# Fitting a minibinder to 4-carboxymuconolactone decarboxylase

A surface made of hydrocarbon side chains, scattered charges and exposed backbone poses a mixed chemical problem. A binder must cover the nonpolar parts without crowding them, while leaving the polar groups access to water or to a new partner. The target here was such a surface on 4-carboxymuconolactone decarboxylase from Pseudomonadota, and the binder was a helical protein of 94 residues. All structures and binding effects described here were predicted, and none was measured.

Target sequence: MVDISDLHARGLRRRQKMFGEGDVAKRMAAAGDFGTPLQDIINAYVYGDVWERSGLSDQIRSLVMLGITAASSKPAEFRVHAKGALANGCTAAQVQDVLLLVAMYCGIPAAIETSKIAAEVFGDAPPEG

Starting binder: NNFKSPEDVLEAVKKLREAAKHIKDPEEKKKAVKAYEKVADEIAEYLDKLEEEFYELSPKHGQWSPEAIKVFLQFMEVLFALVQLRRAIRALKQ

Computed backbone of the complex, before any changes:
Amino acid sequence: MVDISDLHARGLRRRQKMFGEGDVAKRMAAAGDFGTPLQDIINAYVYGDVWERSGLSDQIRSLVMLGITAASSKPAEFRVHAKGALANGCTAAQVQDVLLLVAMYCGIPAAIETSKIAAEVFGDAPPEG
Amino acid sequence: NNFKSPEDVLEAVKKLREAAKHIKDPEEKKKAVKAYEKVADEIAEYLDKLEEEFYELSPKHGQWSPEAIKVFLQFMEVLFALVQLRRAIRALKQ
Repeated sequence: MVDISDLHARGLRRRQKMFGEGDVAKRMAAAGDFGTPLQDIINAYVYGDVWERSGLSDQIRSLVMLGITAASSKPAEFRVHAKGALANGCTAAQVQDVLLLVAMYCGIPAAIETSKIAAEVFGDAPPEG
Repeated sequence: NNFKSPEDVLEAVKKLREAAKHIKDPEEKKKAVKAYEKVADEIAEYLDKLEEEFYELSPKHGQWSPEAIKVFLQFMEVLFALVQLRRAIRALKQ
């Protein structure tokens, strides 16, 4: 394990806030010994640096990640970031607008696939009153 | 499932969401949840039909026809309405 002290600790806290401690622990455990160095880099630099930057709000960064994962045909990562977008306060309407852009610029089938994933994530969310 | 158009779905969901605001009795909530879940299943079936219709409208020269794009936009509208209905069902279960 790479010792990436302050960045790693900050990144892990943010990742857990966005995705839940249980889900983060499962993902890190699934990486095993082979994948642990990458998980340390992800915690430190993706979540400890990139996600801590102020140029985009957390909501906007989540919407950008949904566009990226939908356009790159990564449905497992799209589902992860749909949960993160919900945790960061994105609305179903905002996600729908992102997926309309994906449909027009990247392909309608990709948007259909990811829209069904988003509908599951946002349809199962607790009511916000 | 008797939905004939996306507008039928949108109107049904609008009515069900409005009615849900006035249901306070726990037994009425349980009945409403069962009824609303059946409607949600019917909407999901209608979505499957829209998706099938979209893929039956083959692209020409690598481009989707205006008809295919219209069906896709209807699919997105209906899917959004389904999300709103499922959230209303969640609210009734509390």

The binder's second and third helices lay against a largely helical stretch of the target, from Ala92 to Pro127. A script chose the changes, and each candidate was built from the running best and compared with it.

## The nonpolar patch and its border

The first candidate changed phenylalanine 54 to leucine in the binder's second helix, where the ring had rested on the target's Ile108 and Ile112. This was computed to be unfavorable, and the binder could no longer be placed with confidence. Leucine is also hydrophobic, but it probably covered the isoleucines less well than a flat ring.

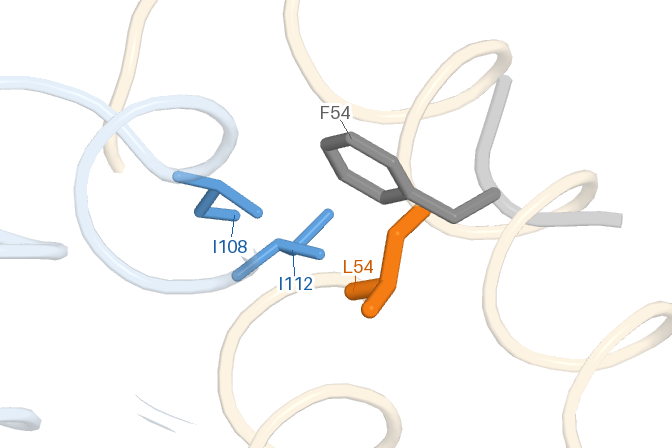
Phenylalanine 54 to leucine is shown beside the target's Ile108 and Ile112, with the old side chain gray, the new one orange and target residues blue. Only one of the repeated predictions is pictured each time, with dashes for its possible hydrogen bonds; the description keeps to bonds found in a majority of the models.

The next candidate changed phenylalanine 72 to tryptophan and valine 83 to phenylalanine, both in the third helix. Phe72 had nestled among the target's Leu100, Ala103, Met104, Ile108, Ala111 and Ile112, while Val83 had met Ala119 and Phe122. The pair was computed to be strongly unfavorable, with no reliable binding geometry. Both side chains grew, so crowding was plausible at either site.

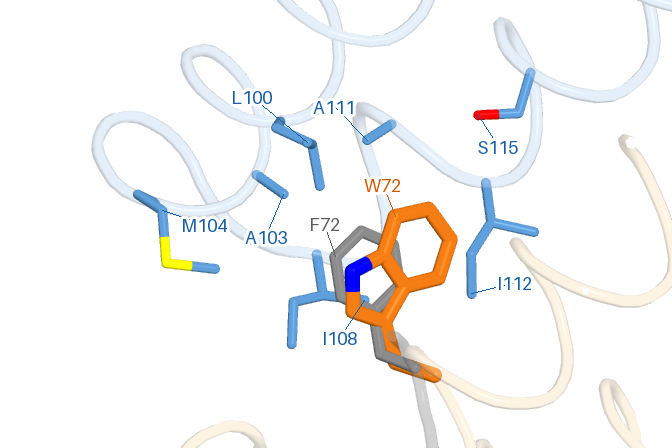
Phenylalanine 72 to tryptophan is shown among the target's Leu100, Ala103, Met104, Ile108, Ala111, Ile112 and Ser115.

Glutamate 51 to methionine was combined with leucine 73 to isoleucine. The binder's Glu51 had leaned on the target's Ile112 and formed a salt bridge with Lys116, whereas Leu73 had only grazed Leu100. Together they were computed to be very unfavorable, and the complex became uncertain. Methionine cannot form a salt bridge, but isoleucine, which branches close to the backbone, might also have disturbed its helix.

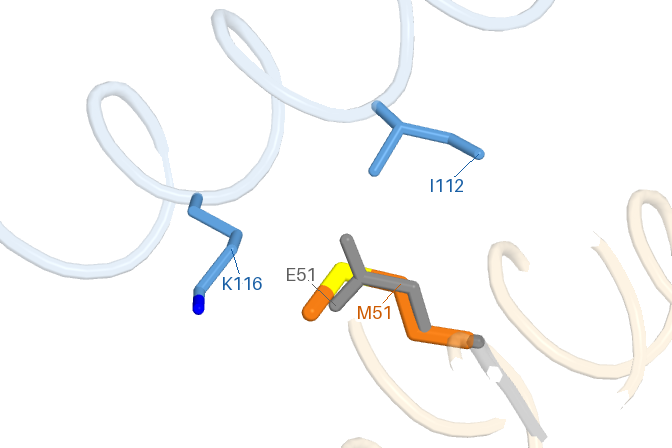
Glutamate 51 to methionine is shown with the target's Ile112 and Lys116.

## Along the second and third helices

Another candidate changed phenylalanine 54 to threonine and valine 83 to aspartate, replacing the binder's contacts with the target's Ile108 and Ile112 at one site and Ala119 and Phe122 at the other. The result was computed to be strongly unfavorable, and no dependable arrangement emerged. Losing a ring could have weakened packing, while a charge beside nonpolar groups could have been costly to strip of water.

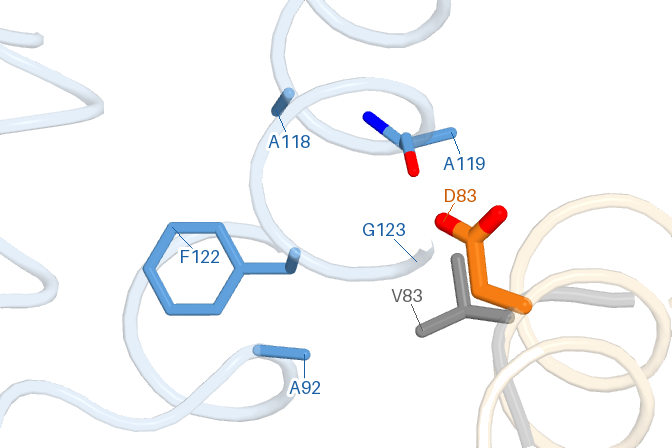
Valine 83 to aspartate is laid onto the earlier design's pose near the target's Ala92, Ala118, Ala119, Phe122 and Gly123.

Tyrosine 55 to alanine came with arginine 86 to histidine. The binder's Tyr55 had lain against the target's Pro109, and Arg86 against Gly123. This combination was computed to be highly unfavorable and left the binder's position unresolved. Aromatic rings stack well on proline, an interaction alanine cannot supply, although histidine's shorter reach might have mattered too.

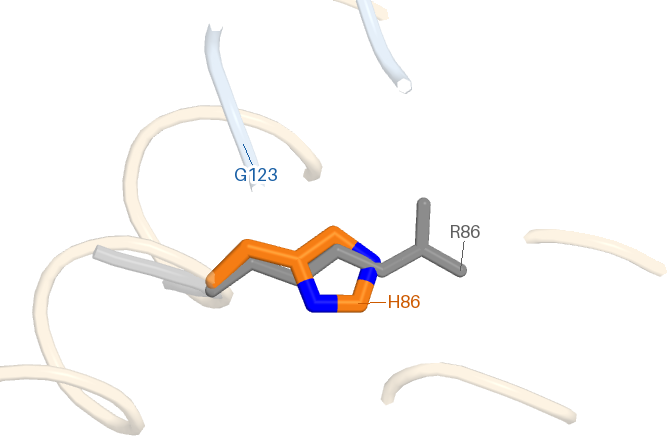
Arginine 86 to histidine is shown beside the target's Gly123.

Phenylalanine 72 to leucine was then tried alone, in the pocket running from the target's Leu100 to Ile112. It was computed to be strongly unfavorable, with no trustworthy model of the complex. Because nothing else changed, the loss belonged to this position. The pocket apparently needed the size and shape of the ring as well as its hydrophobicity.

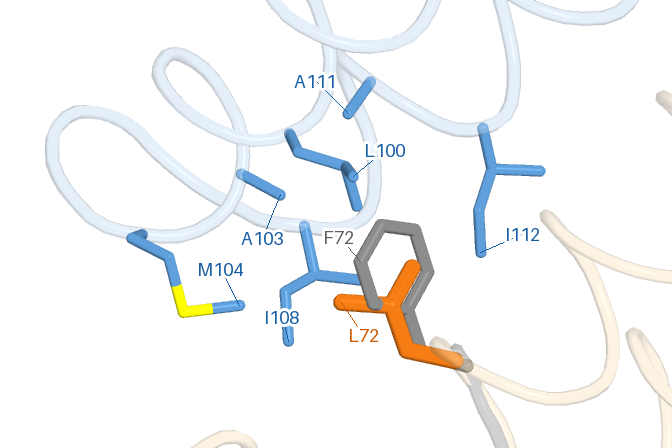
Phenylalanine 72 to leucine is shown among the target's Leu100, Ala103, Met104, Ile108, Ala111 and Ile112.

The following candidate changed glutamate 51 to arginine and valine 83 to alanine. The glutamate had touched the target's Ile112 and paired with Lys116, and the valine had touched Ala119 and Phe122. The changes were computed to be very unfavorable, and the binder found no settled placement. Arginine might have repelled the lysine, and alanine might have left a gap, but these effects could not be separated.

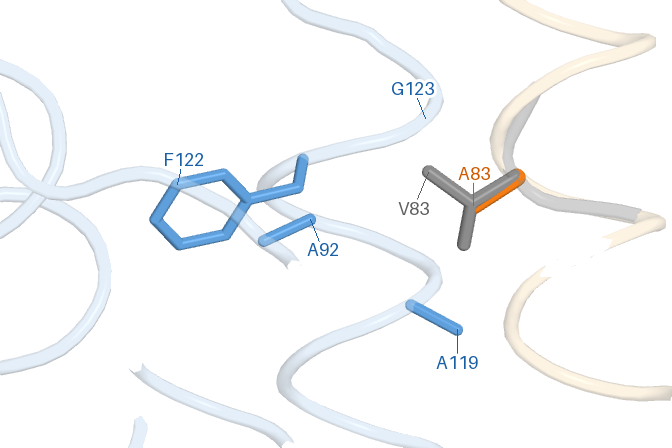
Valine 83 to alanine is laid onto the earlier design's pose near the target's Ala92, Ala119, Phe122 and Gly123.

Valine 83 to threonine altered the same contact with the target's Ala119 and Phe122. It was computed to be favorable, and this candidate became the running best. Thr83 kept Phe122 but lost Ala119, while the binder's distant Trp64 gained a hydrogen bond to the backbone of the target's Ala103. Threonine has nearly valine's shape, with a hydroxyl replacing a methyl, so it may have allowed a small adjustment in how the binder sat. The local contacts alone did not explain the gain.

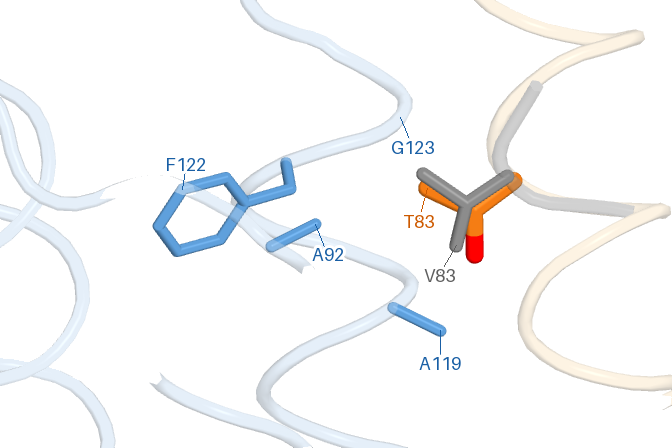
Valine 83 to threonine is shown with the target's Ala92, Ala119, Phe122 and Gly123.

With Thr83 in place, glutamate 51 to phenylalanine was paired with phenylalanine 80 to methionine. Glu51 had supplied the salt bridge to the target's Lys116, and Phe80 had covered Ala92, Ala93 and Gln96. The candidate was computed to be strongly unfavorable, and its docking was uncertain. Either the missing charge or the exchange of a rigid ring for a flexible chain could have been responsible.

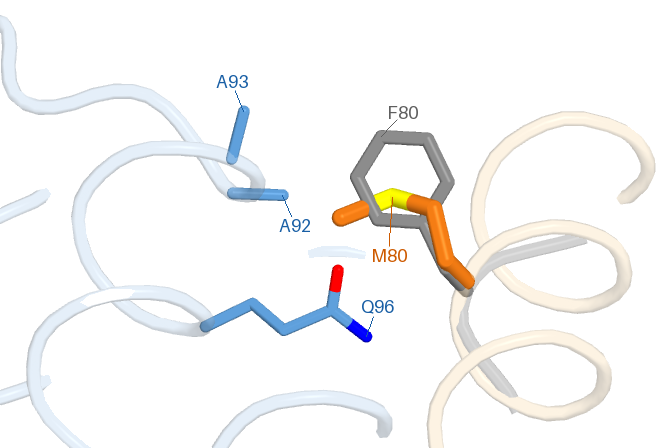
Phenylalanine 80 to methionine is shown against the target's Ala92, Ala93 and Gln96.

## Toward the target's C-terminal tail

Arginine 87 to glutamine changed a residue near the end of the binder's third helix. Arg87 had touched the target's Phe122 and Gly123, hydrogen-bonded to the backbone of Phe122 and Pro126, and formed a salt bridge with Glu128. The change was computed to be unfavorable. Gln87 kept the bond to Phe122 and rested on Gly123 and Pro127, but the salt bridge and the bond to Pro126 disappeared, as did the link from the binder's Trp64 to Ala103. In this setting, the shorter, neutral side chain seemed not to make up for those losses.

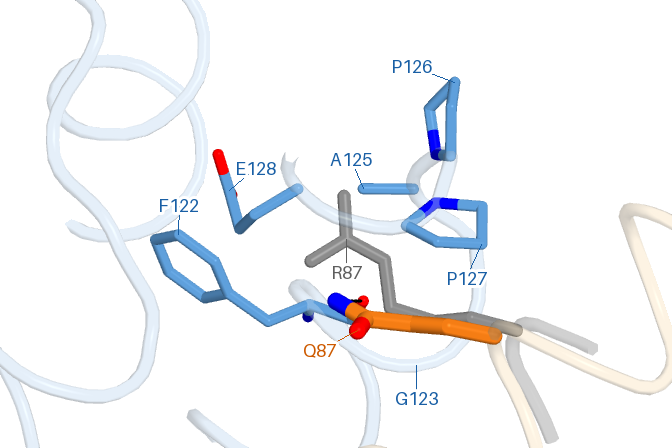
Arginine 87 to glutamine is shown with the target's Phe122, Gly123, Ala125, Pro126, Pro127 and Glu128.

Isoleucine 69 to phenylalanine and arginine 86 to tyrosine put rings at binder positions that, in the running best, had only brushed the target's Ile108 and Gly123, respectively. They were computed to be highly unfavorable, giving no convincing bound structure. A light contact did not necessarily mean spare room, though which ring caused the difficulty was unknown.

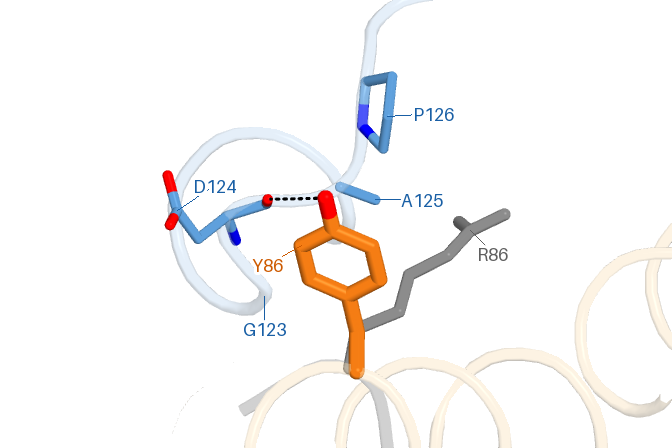
Arginine 86 to tyrosine is shown near the target's Gly123, Asp124, Ala125 and Pro126.

Next came arginine 90 to lysine. The binder's Arg90 had hydrogen-bonded to the backbone of the target's Asp124 and lain along Asp124, Ala125 and Pro126. The change was computed to be favorable and joined Thr83 in the running best. Lys90 retained only the packing against Asp124, so the contacts offered no clear explanation. Lysine did preserve a positive charge near an acidic tail, and its smaller end group may have been easier to accommodate.

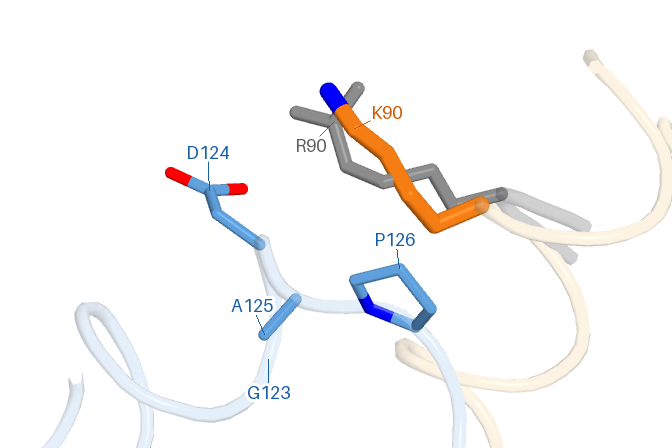
Arginine 90 to lysine is shown with the target's Gly123, Asp124, Ala125 and Pro126.

## Around the target's Ile108 and the adjoining helix

Isoleucine 69 to tryptophan enlarged the binder side chain that had just reached the target's Ile108. This was computed to be strongly unfavorable, and the bound geometry became unreliable. Together with the earlier candidate carrying phenylalanine here, it suggested that the position had little room for an aromatic ring.

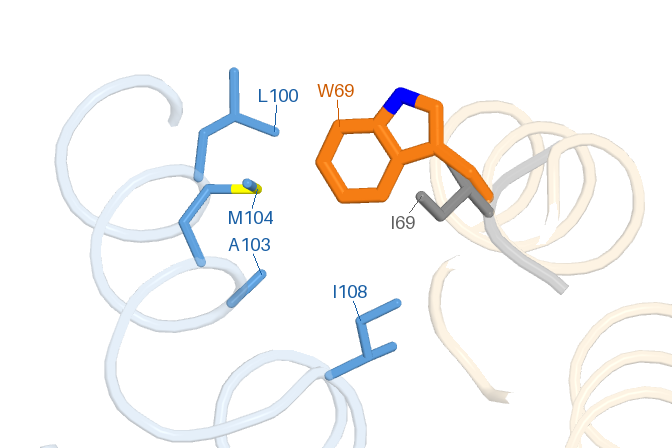
Isoleucine 69 to tryptophan is shown near the target's Leu100, Ala103, Met104 and Ile108.

Phenylalanine 54 to tryptophan enlarged the ring lying over the target's Ile108 and Ile112. The outcome was computed to be very unfavorable. Trp54 kept both isoleucines and reached Pro109, but the binder's neighboring Tyr55 lost its contacts with Pro109 and Ile112. The larger ring appeared to gain surface at its neighbor's expense. Since leucine had also fared worse, phenylalanine seemed well matched to the space.

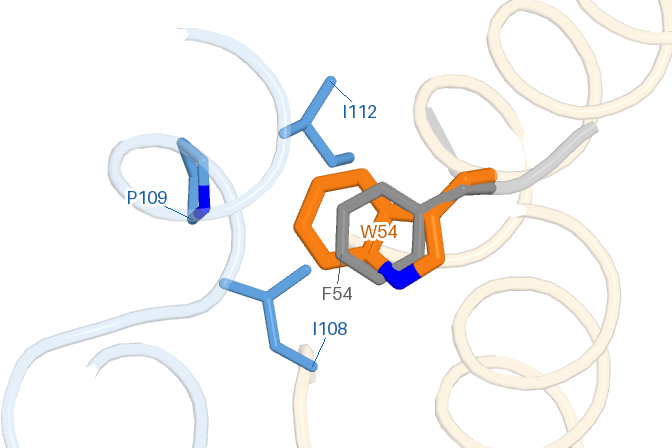
Phenylalanine 54 to tryptophan is shown against the target's Ile108, Pro109 and Ile112.

Phenylalanine 72 to tyrosine was tried with phenylalanine 80 to isoleucine. These binder rings had occupied, respectively, the pocket between the target's Leu100 and Ile112 and the surface at Ala92, Ala93 and Gln96. The pair was computed to be strongly unfavorable, with no well-defined complex. Tyrosine could have buried an unpartnered hydroxyl, and isoleucine could have covered less surface. Neither explanation was tested alone.

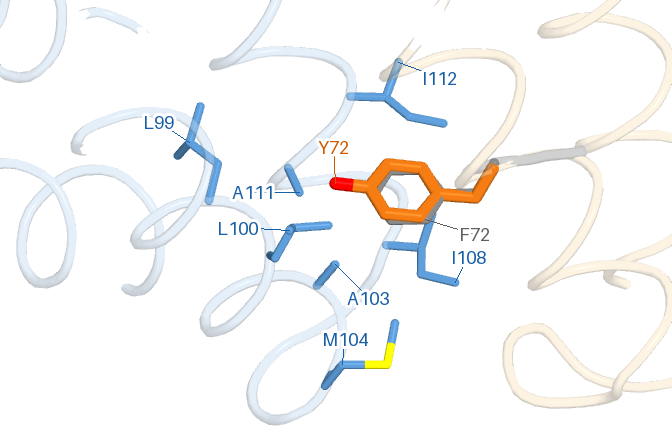
Phenylalanine 72 to tyrosine is shown among the target's Leu99, Leu100, Ala103, Met104, Ile108, Ala111 and Ile112.

A further candidate changed glutamine 63 to aspartate and leucine 79 to tyrosine. Gln63, in the loop between the binder's second and third helices, had hydrogen-bonded to the backbone of the target's Ile108. Leu79 had fitted against Ser115, Lys116 and Ala119. This candidate was computed to be highly unfavorable and could not be positioned reliably. The shorter aspartate might have missed the backbone, or the bulkier tyrosine might have held the helices apart.

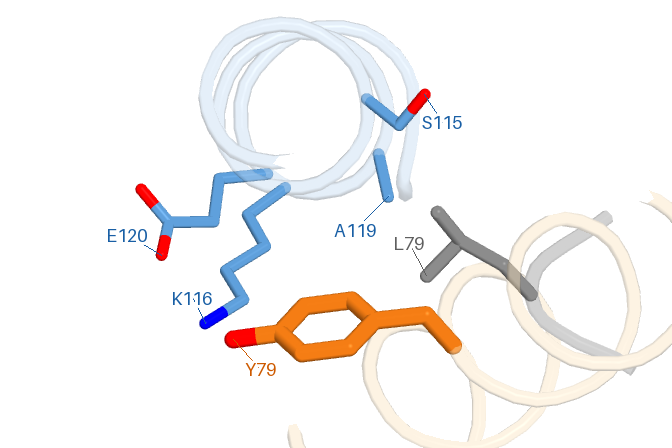
Leucine 79 to tyrosine is shown with the target's Ser115, Lys116, Ala119 and Glu120.

## The connecting loop and the periphery

Leucine 10 to lysine accompanied tryptophan 64 to tyrosine. Leu10, in the binder's first helix, had made no lasting contact with the target. Trp64, in the connecting loop, had packed against the target's Met104 and Ile108 and hydrogen-bonded to the backbone of Ala103. The pair was computed to be favorable, and both changes entered the running best. Tyr64 preserved those interactions and added a hydrogen bond to the backbone of Gly107, while Lys10 stayed clear of the target. A tyrosine hydroxyl can both donate and accept hydrogen bonds, which may have suited this exposed backbone, but an effect of Lys10 on the binder itself could not be excluded.

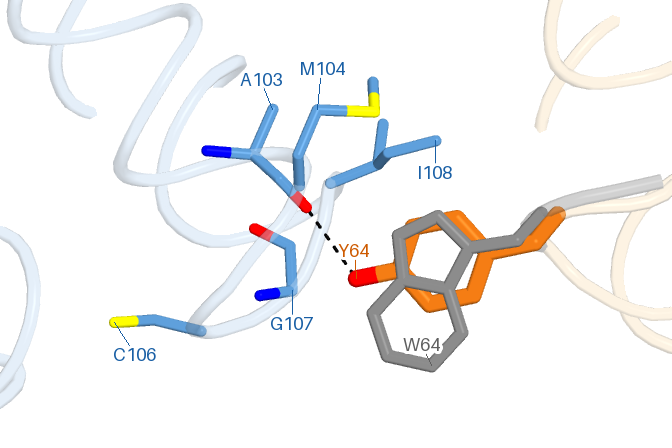
Tryptophan 64 to tyrosine is shown with the target's Ala103, Met104, Cys106, Gly107 and Ile108.

Arginine 87 to glutamine returned, now with alanine 91 to glycine. In the running best, Arg87 had touched the target's Phe122, Gly123 and Pro127 and bonded to the backbone of Ala125, while Ala91 had rested on Pro127. The combination was computed to be favorable and was carried forward. Gln87 hydrogen-bonded to Glu128 and the backbone of Phe122, and packed against Phe122, Pro126 and Pro127. Gly91 merely skimmed the prolines, and the binder's Lys90 gained contact with Ala125.

Removing alanine's methyl may have let the tail settle around the glutamine. However, the binder had also changed at positions 10, 64 and 90 since glutamine was first tried, and Arg87 no longer had its salt bridge to lose. The reversal could not be credited to glycine alone.

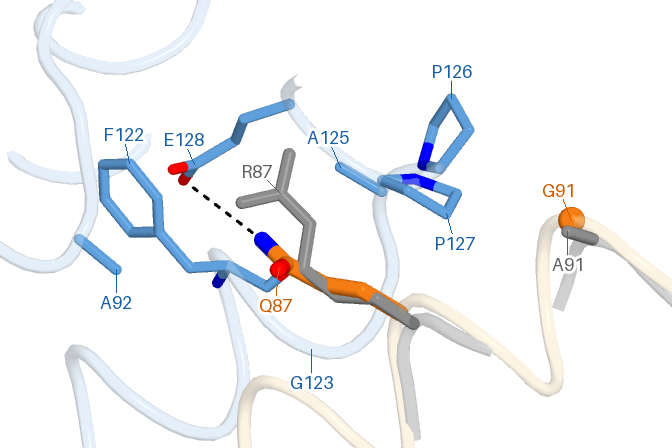
Arginine 87 to glutamine and alanine 91 to glycine are shown with the target's Ala92, Phe122, Gly123, Ala125, Pro126, Pro127 and Glu128.

Glutamate 56 to lysine reversed a charge in the binder's second helix, at a position with no persistent target contact. It was computed to be essentially neutral, and the running best kept its glutamate. Lys56 also stayed away from the target, which probably explained the indifference.

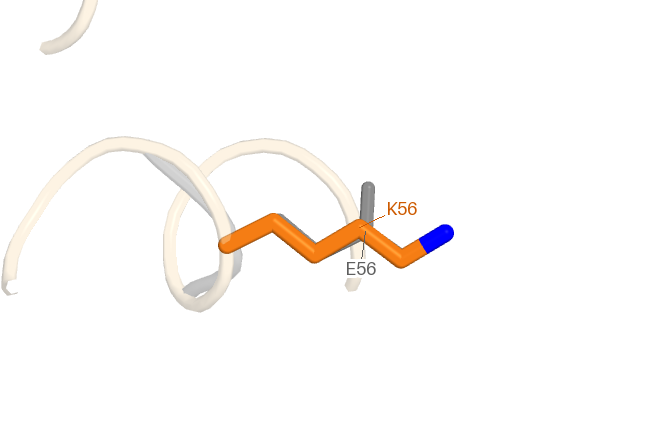
Glutamate 56 to lysine is shown with no target residue close enough to be drawn.

## What the target asks of a binder

The best design overall carried Lys10, Tyr64, Thr83, Gln87, Lys90 and Gly91. It was computed to be far more favorable than the start, and its interface was predicted with confidence.

Final binder: NNFKSPEDVKEAVKKLREAAKHIKDPEEKKKAVKAYEKVADEIAEYLDKLEEEFYELSPKHGQYSPEAIKVFLQFMEVLFALTQLRQAIKGLKQ

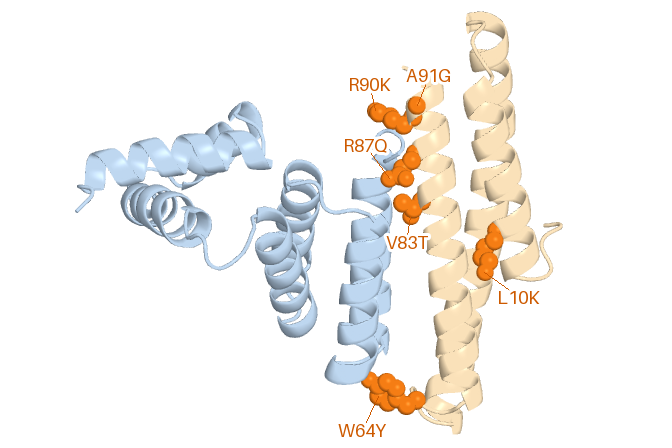
The final complex is shown with the target pale blue, the binder pale orange and the side chains that differ from the start as orange spheres.

The predictions favored a closely fitted nonpolar center, with the binder's Phe72 in the pocket between the target's Leu100 and Ile112, and Phe54 over Ile108 and Ile112. The binder's Tyr55, Phe75, Met76, Leu79 and Phe80 extended that surface, and Glu51 paired with the target's Lys116. Support for keeping these surrounding residues was weaker, since they were changed only in combinations or not at all.

At the edges, the predictions favored polar groups able to reach the target's backbone and acidic tail. In the binder's loop, Gln63 and Tyr64 bonded to the target's backbone at Ala103, Gly107 and Ile108. At the other end, the small, branched Thr83 met the target's Phe122, Arg86 rested on Gly123, Gln87 in the company of Gly91 engaged Phe122 and Glu128, and Lys90 formed a salt bridge with Asp124 in the final model.

The clearest changes to avoid in the binder were leucine at 54 or 72 and tryptophan at 54 or 69. Every candidate that gave up the negative charge at 51 also fared poorly, although each carried a second change. Overall, the predictions favored preserving the shapes of the central side chains and adjusting the polar rim around them.